How can a small protein grip a helical surface where greasy side chains lie among charged ones? This site, on a periplasmic protein from Methylococcaceae, poses that problem for a 64-residue minibinder. All structures and effects on binding described here are computed, not measured.

Target sequence: MKKIVFIAALFPVFTASANDPKNEWHNTVLSDDTMKKIQAVKYDYKKCVVDEMKKTTYQNLDSRKATEDIIKQCESELAKMREIYLQEKVPDVIADRHLKQMRIQTTRSLLQEIMFAEAARKSGGQ

Starting binder: NNPMSKSERRLIKVAEWFLKNFKAYVPLLMELESDDGDEDEEELEEDIEEFLTETFIQMLKAFA

This is the structural model for those sequences.
């Protein structure tokens, strides 16, 4: 019951996108198939970030550098989401705003994970 | 005559580490989150500082 809040914090913008997709830009309703494609690419983007974070390359790297490198490494997955929006004729401004919101949420979640791991190492872990 | 517990020393180390590094996280997130041109940088910076403050509180609770 503990991690539901975290997931909900990641989703409100997307379904409010995230609550009700119609509320995000008022007049755009994406088809169920399009929404599934966006959810799949969102998953692929977050999976890329998680898989990169687990690599030994980043284990003892400074948290700032690790965060920057991981986000930049996974940017191409986010670009796939943009293509889906454009294929569905979502205005560029709206698409780019949604990509930015996704990047912000993911970057902050990633930084928190890395900061907690670094803090544990610096404090002696116990 | 009662020295700090192990968990209290750990908490202080985490707090010192975070506060030492806080200044570096603000420009990092500004760089990663802002777009050229349209962003109100002051508003974004305040939002980032609020996020980092909440993160600090969460870390204090986790390492307490």
């Amino acid at each position: 019951m503990k991690k539901i809040v975290f997931i909900a914090a990641l989703f409100p913008v997307f379904t409010a996108s995230a609550n009700d997709p119609k509320n995000e830009w008022h007049n755009t309703v994406l088809s169920d198939d399009t929404m599934k494609k966006i959810q799949a690419v969102k998953y692929d983007y977050k999976k890329c970030v998680v898989d990169e974070m687990k690599k030994t390359t980043y284990q003892n790297l400074d948290s700032r550098k690790a965060t920057e490198d991981i986000i930049k490494q996974c940017e191409s997955e986010l670009a796939k989401m943009r293509e889906i929006y454009l294929q569905e004729k979502v205005p560029d401004v709206i698409a780019d705003r949604h990509l930015k919101q996704m990047r912000i949420q993911t970057t902050r979640s990633l930084l928190q994970e890395i900061m907690f791991a670094e803090a544990a190492r610096k404090s002696g872990g116990q | 005559n009662n020295p700090m517990s192990k968990s209290e020393r750990r908490l202080i180390k985490v707090a010192e580490w975070f506060l030492k590094n806080f200044k570096a996280y603000v420009p990092l997130l500004m760089e990663l989150e802002s777009d050229d041109g349209d962003e109100d940088e002051e508003e974004l910076e305040e939002d980032i500082e609020e996020f980092l403050t909440e993160t600090f509180i969460q870390m204090l609770k986790a390492f307490a």

The starting binder, our first lead, lays two helices across the target's nonpolar L111, M115, F116 and A119. Nearby, binder E33 and D47 form salt bridges with target R108.

## Two tyrosines

What happens with L to Y at position 32, T to S at 55, Q to F at 58 and F to Y at 63? The calculation strongly disfavors this mutant. Binder Y32 adds contact with target E68, but Y63 only grazes target A120, where phenylalanine covered F116, A119 and A120. Binder M59 also leaves target M115. Lost nonpolar packing is a plausible cost.

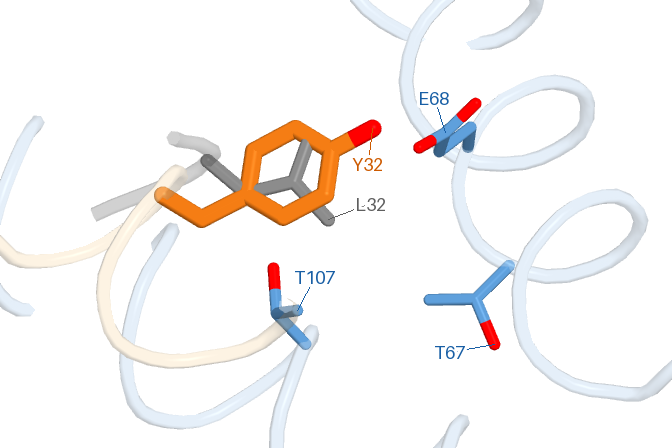
L to Y at position 32, with the old side chain gray, the new one orange and target T67, E68 and T107 blue. Each close-up shows one of several predicted models, with close polar atoms joined by dashes; the description keeps to bonds found in a majority of the models.

## Trading polarity

How about E to N at position 39, F to E at 51 and T to L at 55? This is also strongly disfavored, and no reliable pose emerges. Binder F51 had rested against target R108 and Q112, and binder T55 had hydrogen-bonded to that glutamine. What their replacements do is unknown.

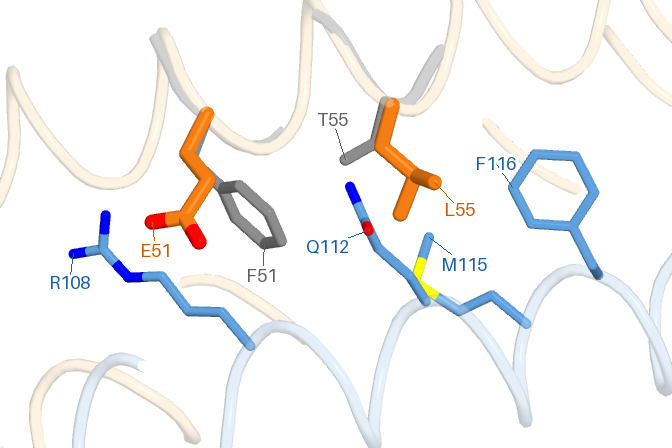
T to L at position 55 and F to E at 51, overlaid on the earlier pose beside target R108, Q112, M115 and F116.

## An amide for a ring

Suppose we change W to Q at position 17, Q to L at 58 and M to V at 59? The calculation disfavors it. Binder Q17 hydrogen-bonds to target E118 but lacks tryptophan's contacts with M115 and A119, and the shorter binder V59 also loses target M115. The new polar contacts may not repay that uncovering.

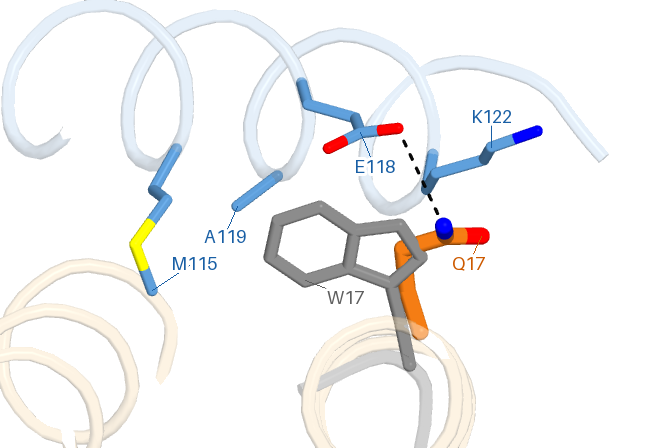
W to Q at position 17, with target M115, E118, A119 and K122.

## Two phenylalanines

What of Y to F at position 25, L to F at 28, E to D at 31 and T to I at 55? This mutant is favored and becomes the current lead, carrying all four changes forward. Binder F25 loses a hydrogen bond to target S63 but keeps its packing, while F28 reaches target E68 as well as R64 and T67. The shorter D31 no longer holds a negative charge near target E68, and I55 offers target M115 a wholly nonpolar neighbor. Better packing and less repulsion could both contribute.

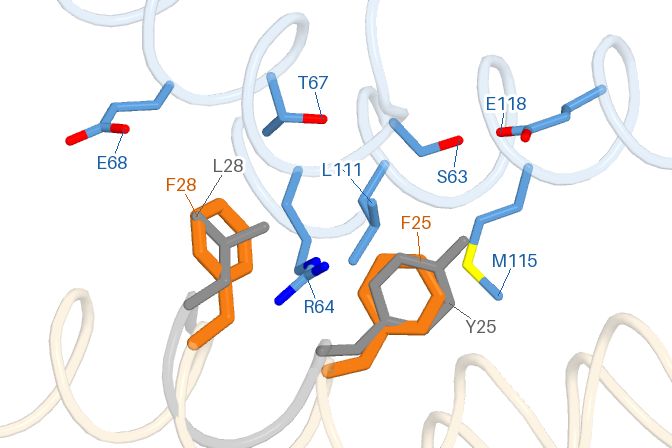
Y to F at position 25 and L to F at 28, with target S63, R64, T67, E68, L111 and M115.

## Two arginines

Where do G to R at position 37, D to R at 47, Q to L at 58 and F to V at 63 take us? To a mutant strongly disfavored by the calculation. Binder R47 forfeits the salt bridge with target R108, binder R37 approaches the similarly charged target R97, and the pose shifts. Positive charge seems ill suited to this basic stretch, though the other changes may share the blame.

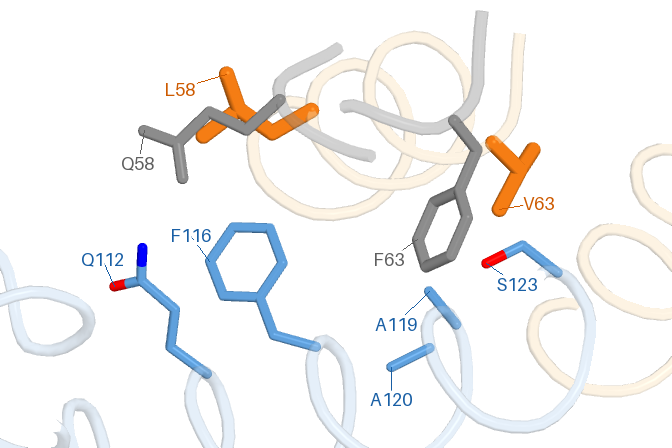
F to V at position 63 and Q to L at 58, with target Q112, F116, A119, A120 and S123.

## Moving rings and charges

Can the lead take W to R at position 17, E to Y at 33 and D to T at 40? The calculation strongly disfavors the combination and cannot place it with confidence. It removes both the ring that covered target M115 and A119 and an acid paired with target R108, and either loss could matter.

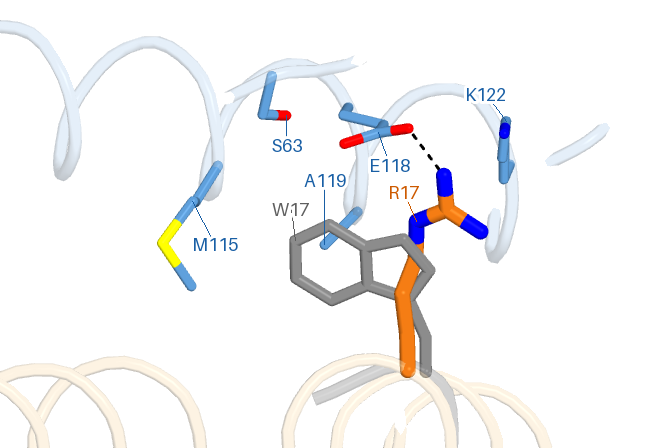
W to R at position 17, with target M115, E118, A119 and K122.

## Both helices and the loop

What follows from F to H at position 28, D to W at 38, D to Q at 47 and A to L at 62? Again the mutant is strongly disfavored, with no dependable pose. Histidine is more polar than the ring that lay along target R64, T67 and E68, and glutamine cannot supply the charge that paired with target R108. These remain only possible causes.

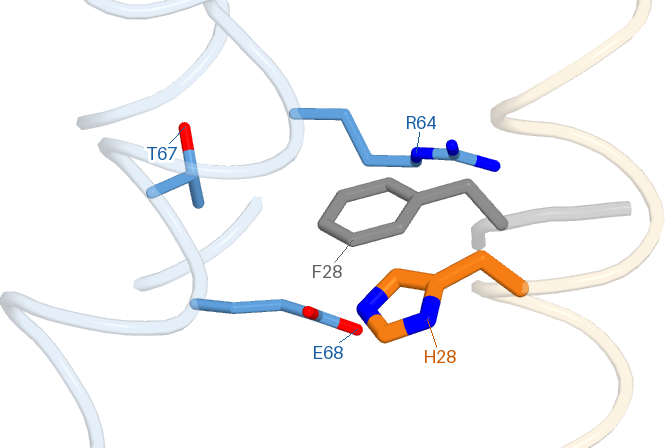
F to H at position 28, with target R64, T67 and E68.

## Smaller side chains

And W to M at position 17, D to Q at 40 and I to A at 55? The calculation is roughly indifferent, so the lead stays. Binder M17 retains target E118 and A119, and binder A55 retains target Q112, but both lose target M115. Apparently those two contacts with the methionine can be spared here.

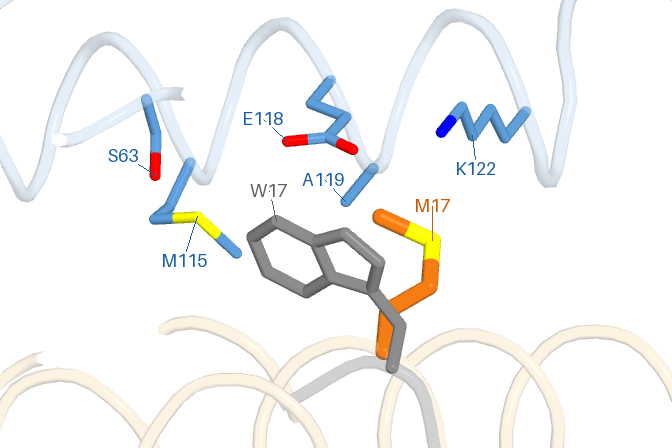
W to M at position 17, with target M115, E118, A119 and K122.

## Three leucines

How do A to L at position 24, F to L at 28 and F to L at 63 fare? They are strongly disfavored. Binder positions 24 and 28 keep their partners, but L63 exchanges target A119 and A120 for S123, and binder W17 also loses target A119. Those small alanines may need a large side chain to cover them.

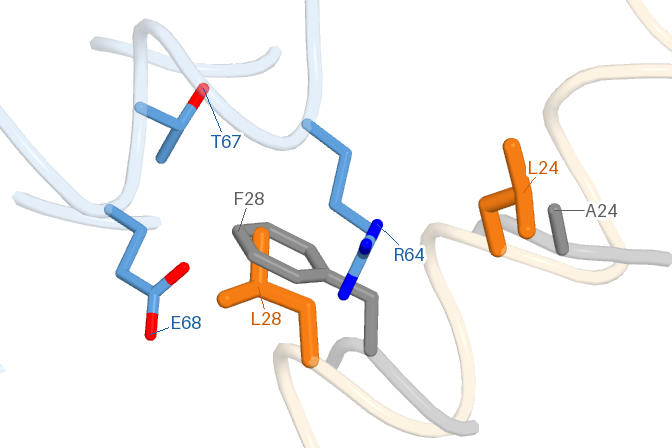
F to L at position 28 and A to L at 24, with target R64, T67 and E68.

## Replacing aromatics

What if we change F to R at position 18, F to S at 25, Q to M at 58 and F to L at 63? The calculation disfavors this mutant. Binder S25 hydrogen-bonds to target R64 but gives up the ring's packing on L111 and M115. Binder R18 and I55 lose target M115 too, which probably leaves the nonpolar patch poorly covered.

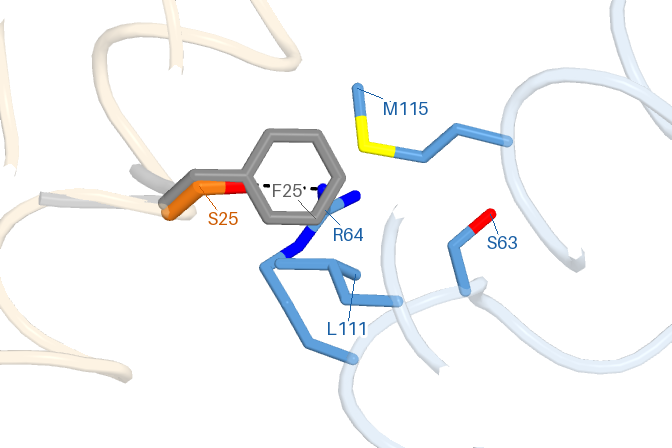
F to S at position 25, with target S63, R64, L111 and M115.

## An acid at position 14

What does V to E at position 14 do alone? It is strongly disfavored. Valine only brushed target A119 and S123, whereas glutamate hydrogen-bonds to S123. Yet binder M59 loses target M115 and A119, suggesting that fitting a longer, charged side chain here disturbs neighboring packing.

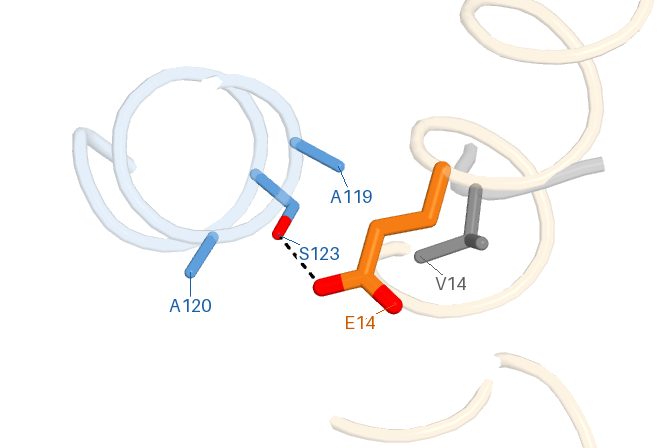
V to E at position 14, with target A119, A120 and S123.

## The loop and second helix

How about D to E at position 38, D to N at 47, Q to K at 58 and M to I at 59? This set is disfavored by the calculation. Binder I59 keeps methionine's partners, but N47 reduces the salt bridge with target R108 to a hydrogen bond, and K58 trades a hydrogen bond to target Q112 for packing on F116. Weaker polar pairing is a likely cost.

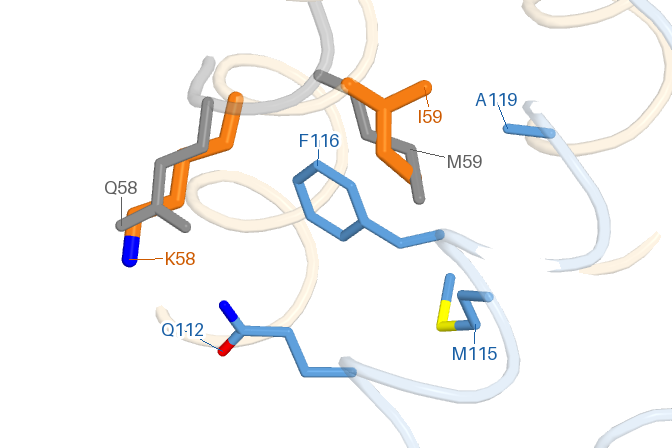
M to I at position 59 and Q to K at 58, with target Q112, M115, F116 and A119.

## Leucine at position 33

What comes of E to L at position 33 by itself? The calculation disfavors it. Leucine settles against target R103, I104 and T107, but target R108 loses its salt bridges to both binder positions 33 and 47. A new bridge from binder D38 to target K100 apparently does not compensate.

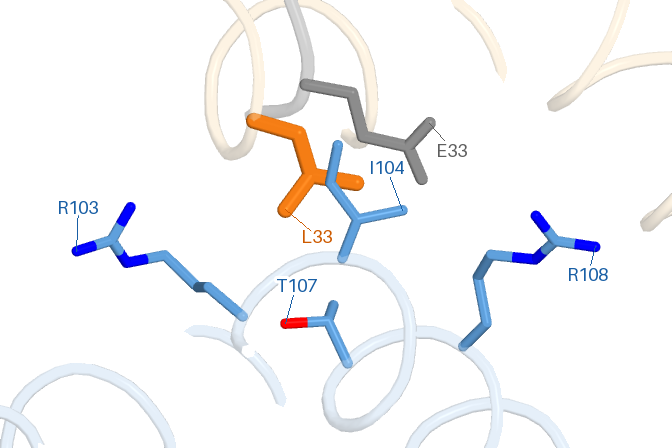
E to L at position 33, with target R103, I104, T107 and R108.

## Near the amino terminus

Does M to L at position 4 matter? It is neither favored nor disfavored, and the lead keeps methionine. Neither side chain makes lasting contact with the target.

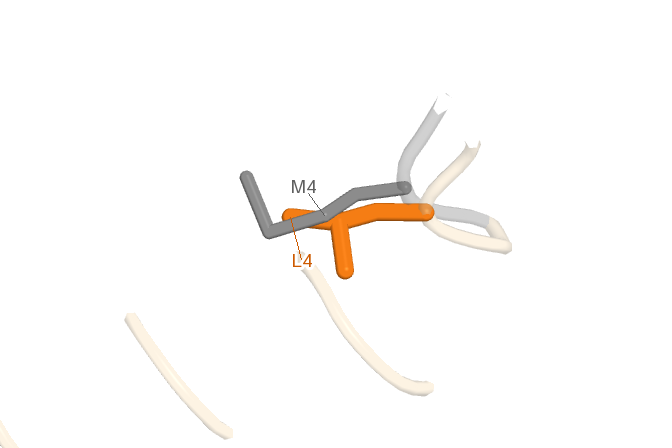
M to L at position 4, with no target residue near enough to draw.

## Glycine in a helix

What about A to G at position 24, L to I at 32 and E to R at 45? The calculation favors this mutant, and all three changes enter the current lead. Binder G24 replaces alanine's packing on target R64 with a backbone hydrogen bond, and I32 rests against target T107, which leucine had only skimmed. Binder R45 has no consistent target partner. No single change can be credited.

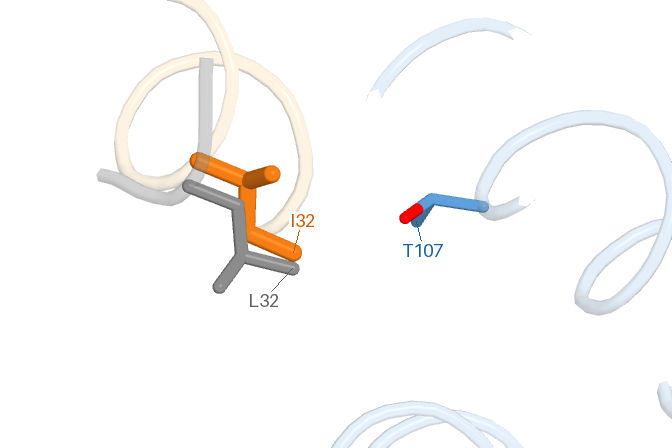
L to I at position 32, with target T107.

## Replacing a proline

And P to D at position 27? It is favored and joins the lead. Neither residue steadily touches the target, but binder N21 gains a hydrogen bond to target R64. Proline lacks the backbone NH that a helix uses, so replacing it may let the first helix settle differently.

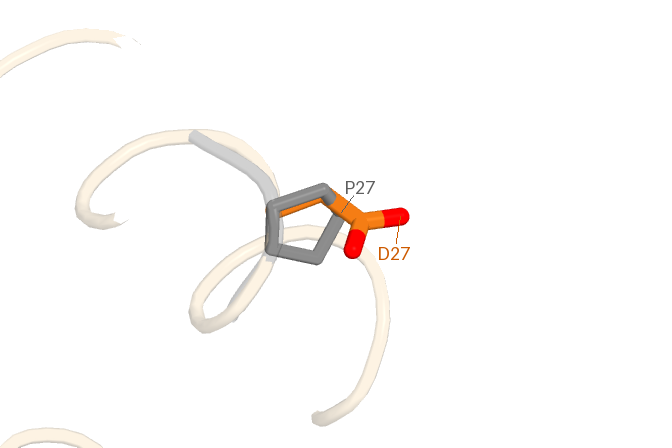
P to D at position 27, with no target residue near enough to draw.

## What this target wants

That mutant is the best overall, strongly favored over the start by the calculation. It carries G24, F25, D27, F28, D31, I32, R45 and I55.

Final binder: NNPMSKSERRLIKVAEWFLKNFKGFVDFLMDIESDDGDEDEEELREDIEEFLTEIFIQMLKAFA

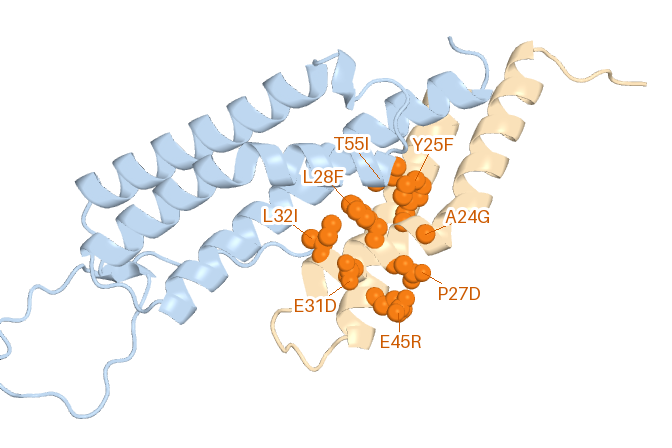
The final complex, with the target pale blue, the binder pale orange and side chains that differ from the start as orange spheres.

The predictions favor a broad nonpolar face over target L111, M115, F116, A119 and A120. Binder F18, F25, F28 and F63 supply rings, while L29, L52, I55 and M59 fill in around them. Binder W17 adds packing and a hydrogen bond to target E118, although a mutant with methionine there and alanine at 55 does about as well.

Around that face, the predictions favor acids at binder positions 33 and 47 for target R108. In the final model, binder D35 also pairs with target K100, and the amides of binder N21 and Q58 hydrogen-bond to target R64 and Q112, respectively.

Single changes argue against glutamate at binder position 14, leucine at 33 and proline at 27. Grouped changes suggest, less certainly, avoiding positive charge beside the target's basic stretch and keeping the binder's interface phenylalanines. Here, an added hydrogen bond often fails to improve predicted binding when nonpolar packing is lost along with it.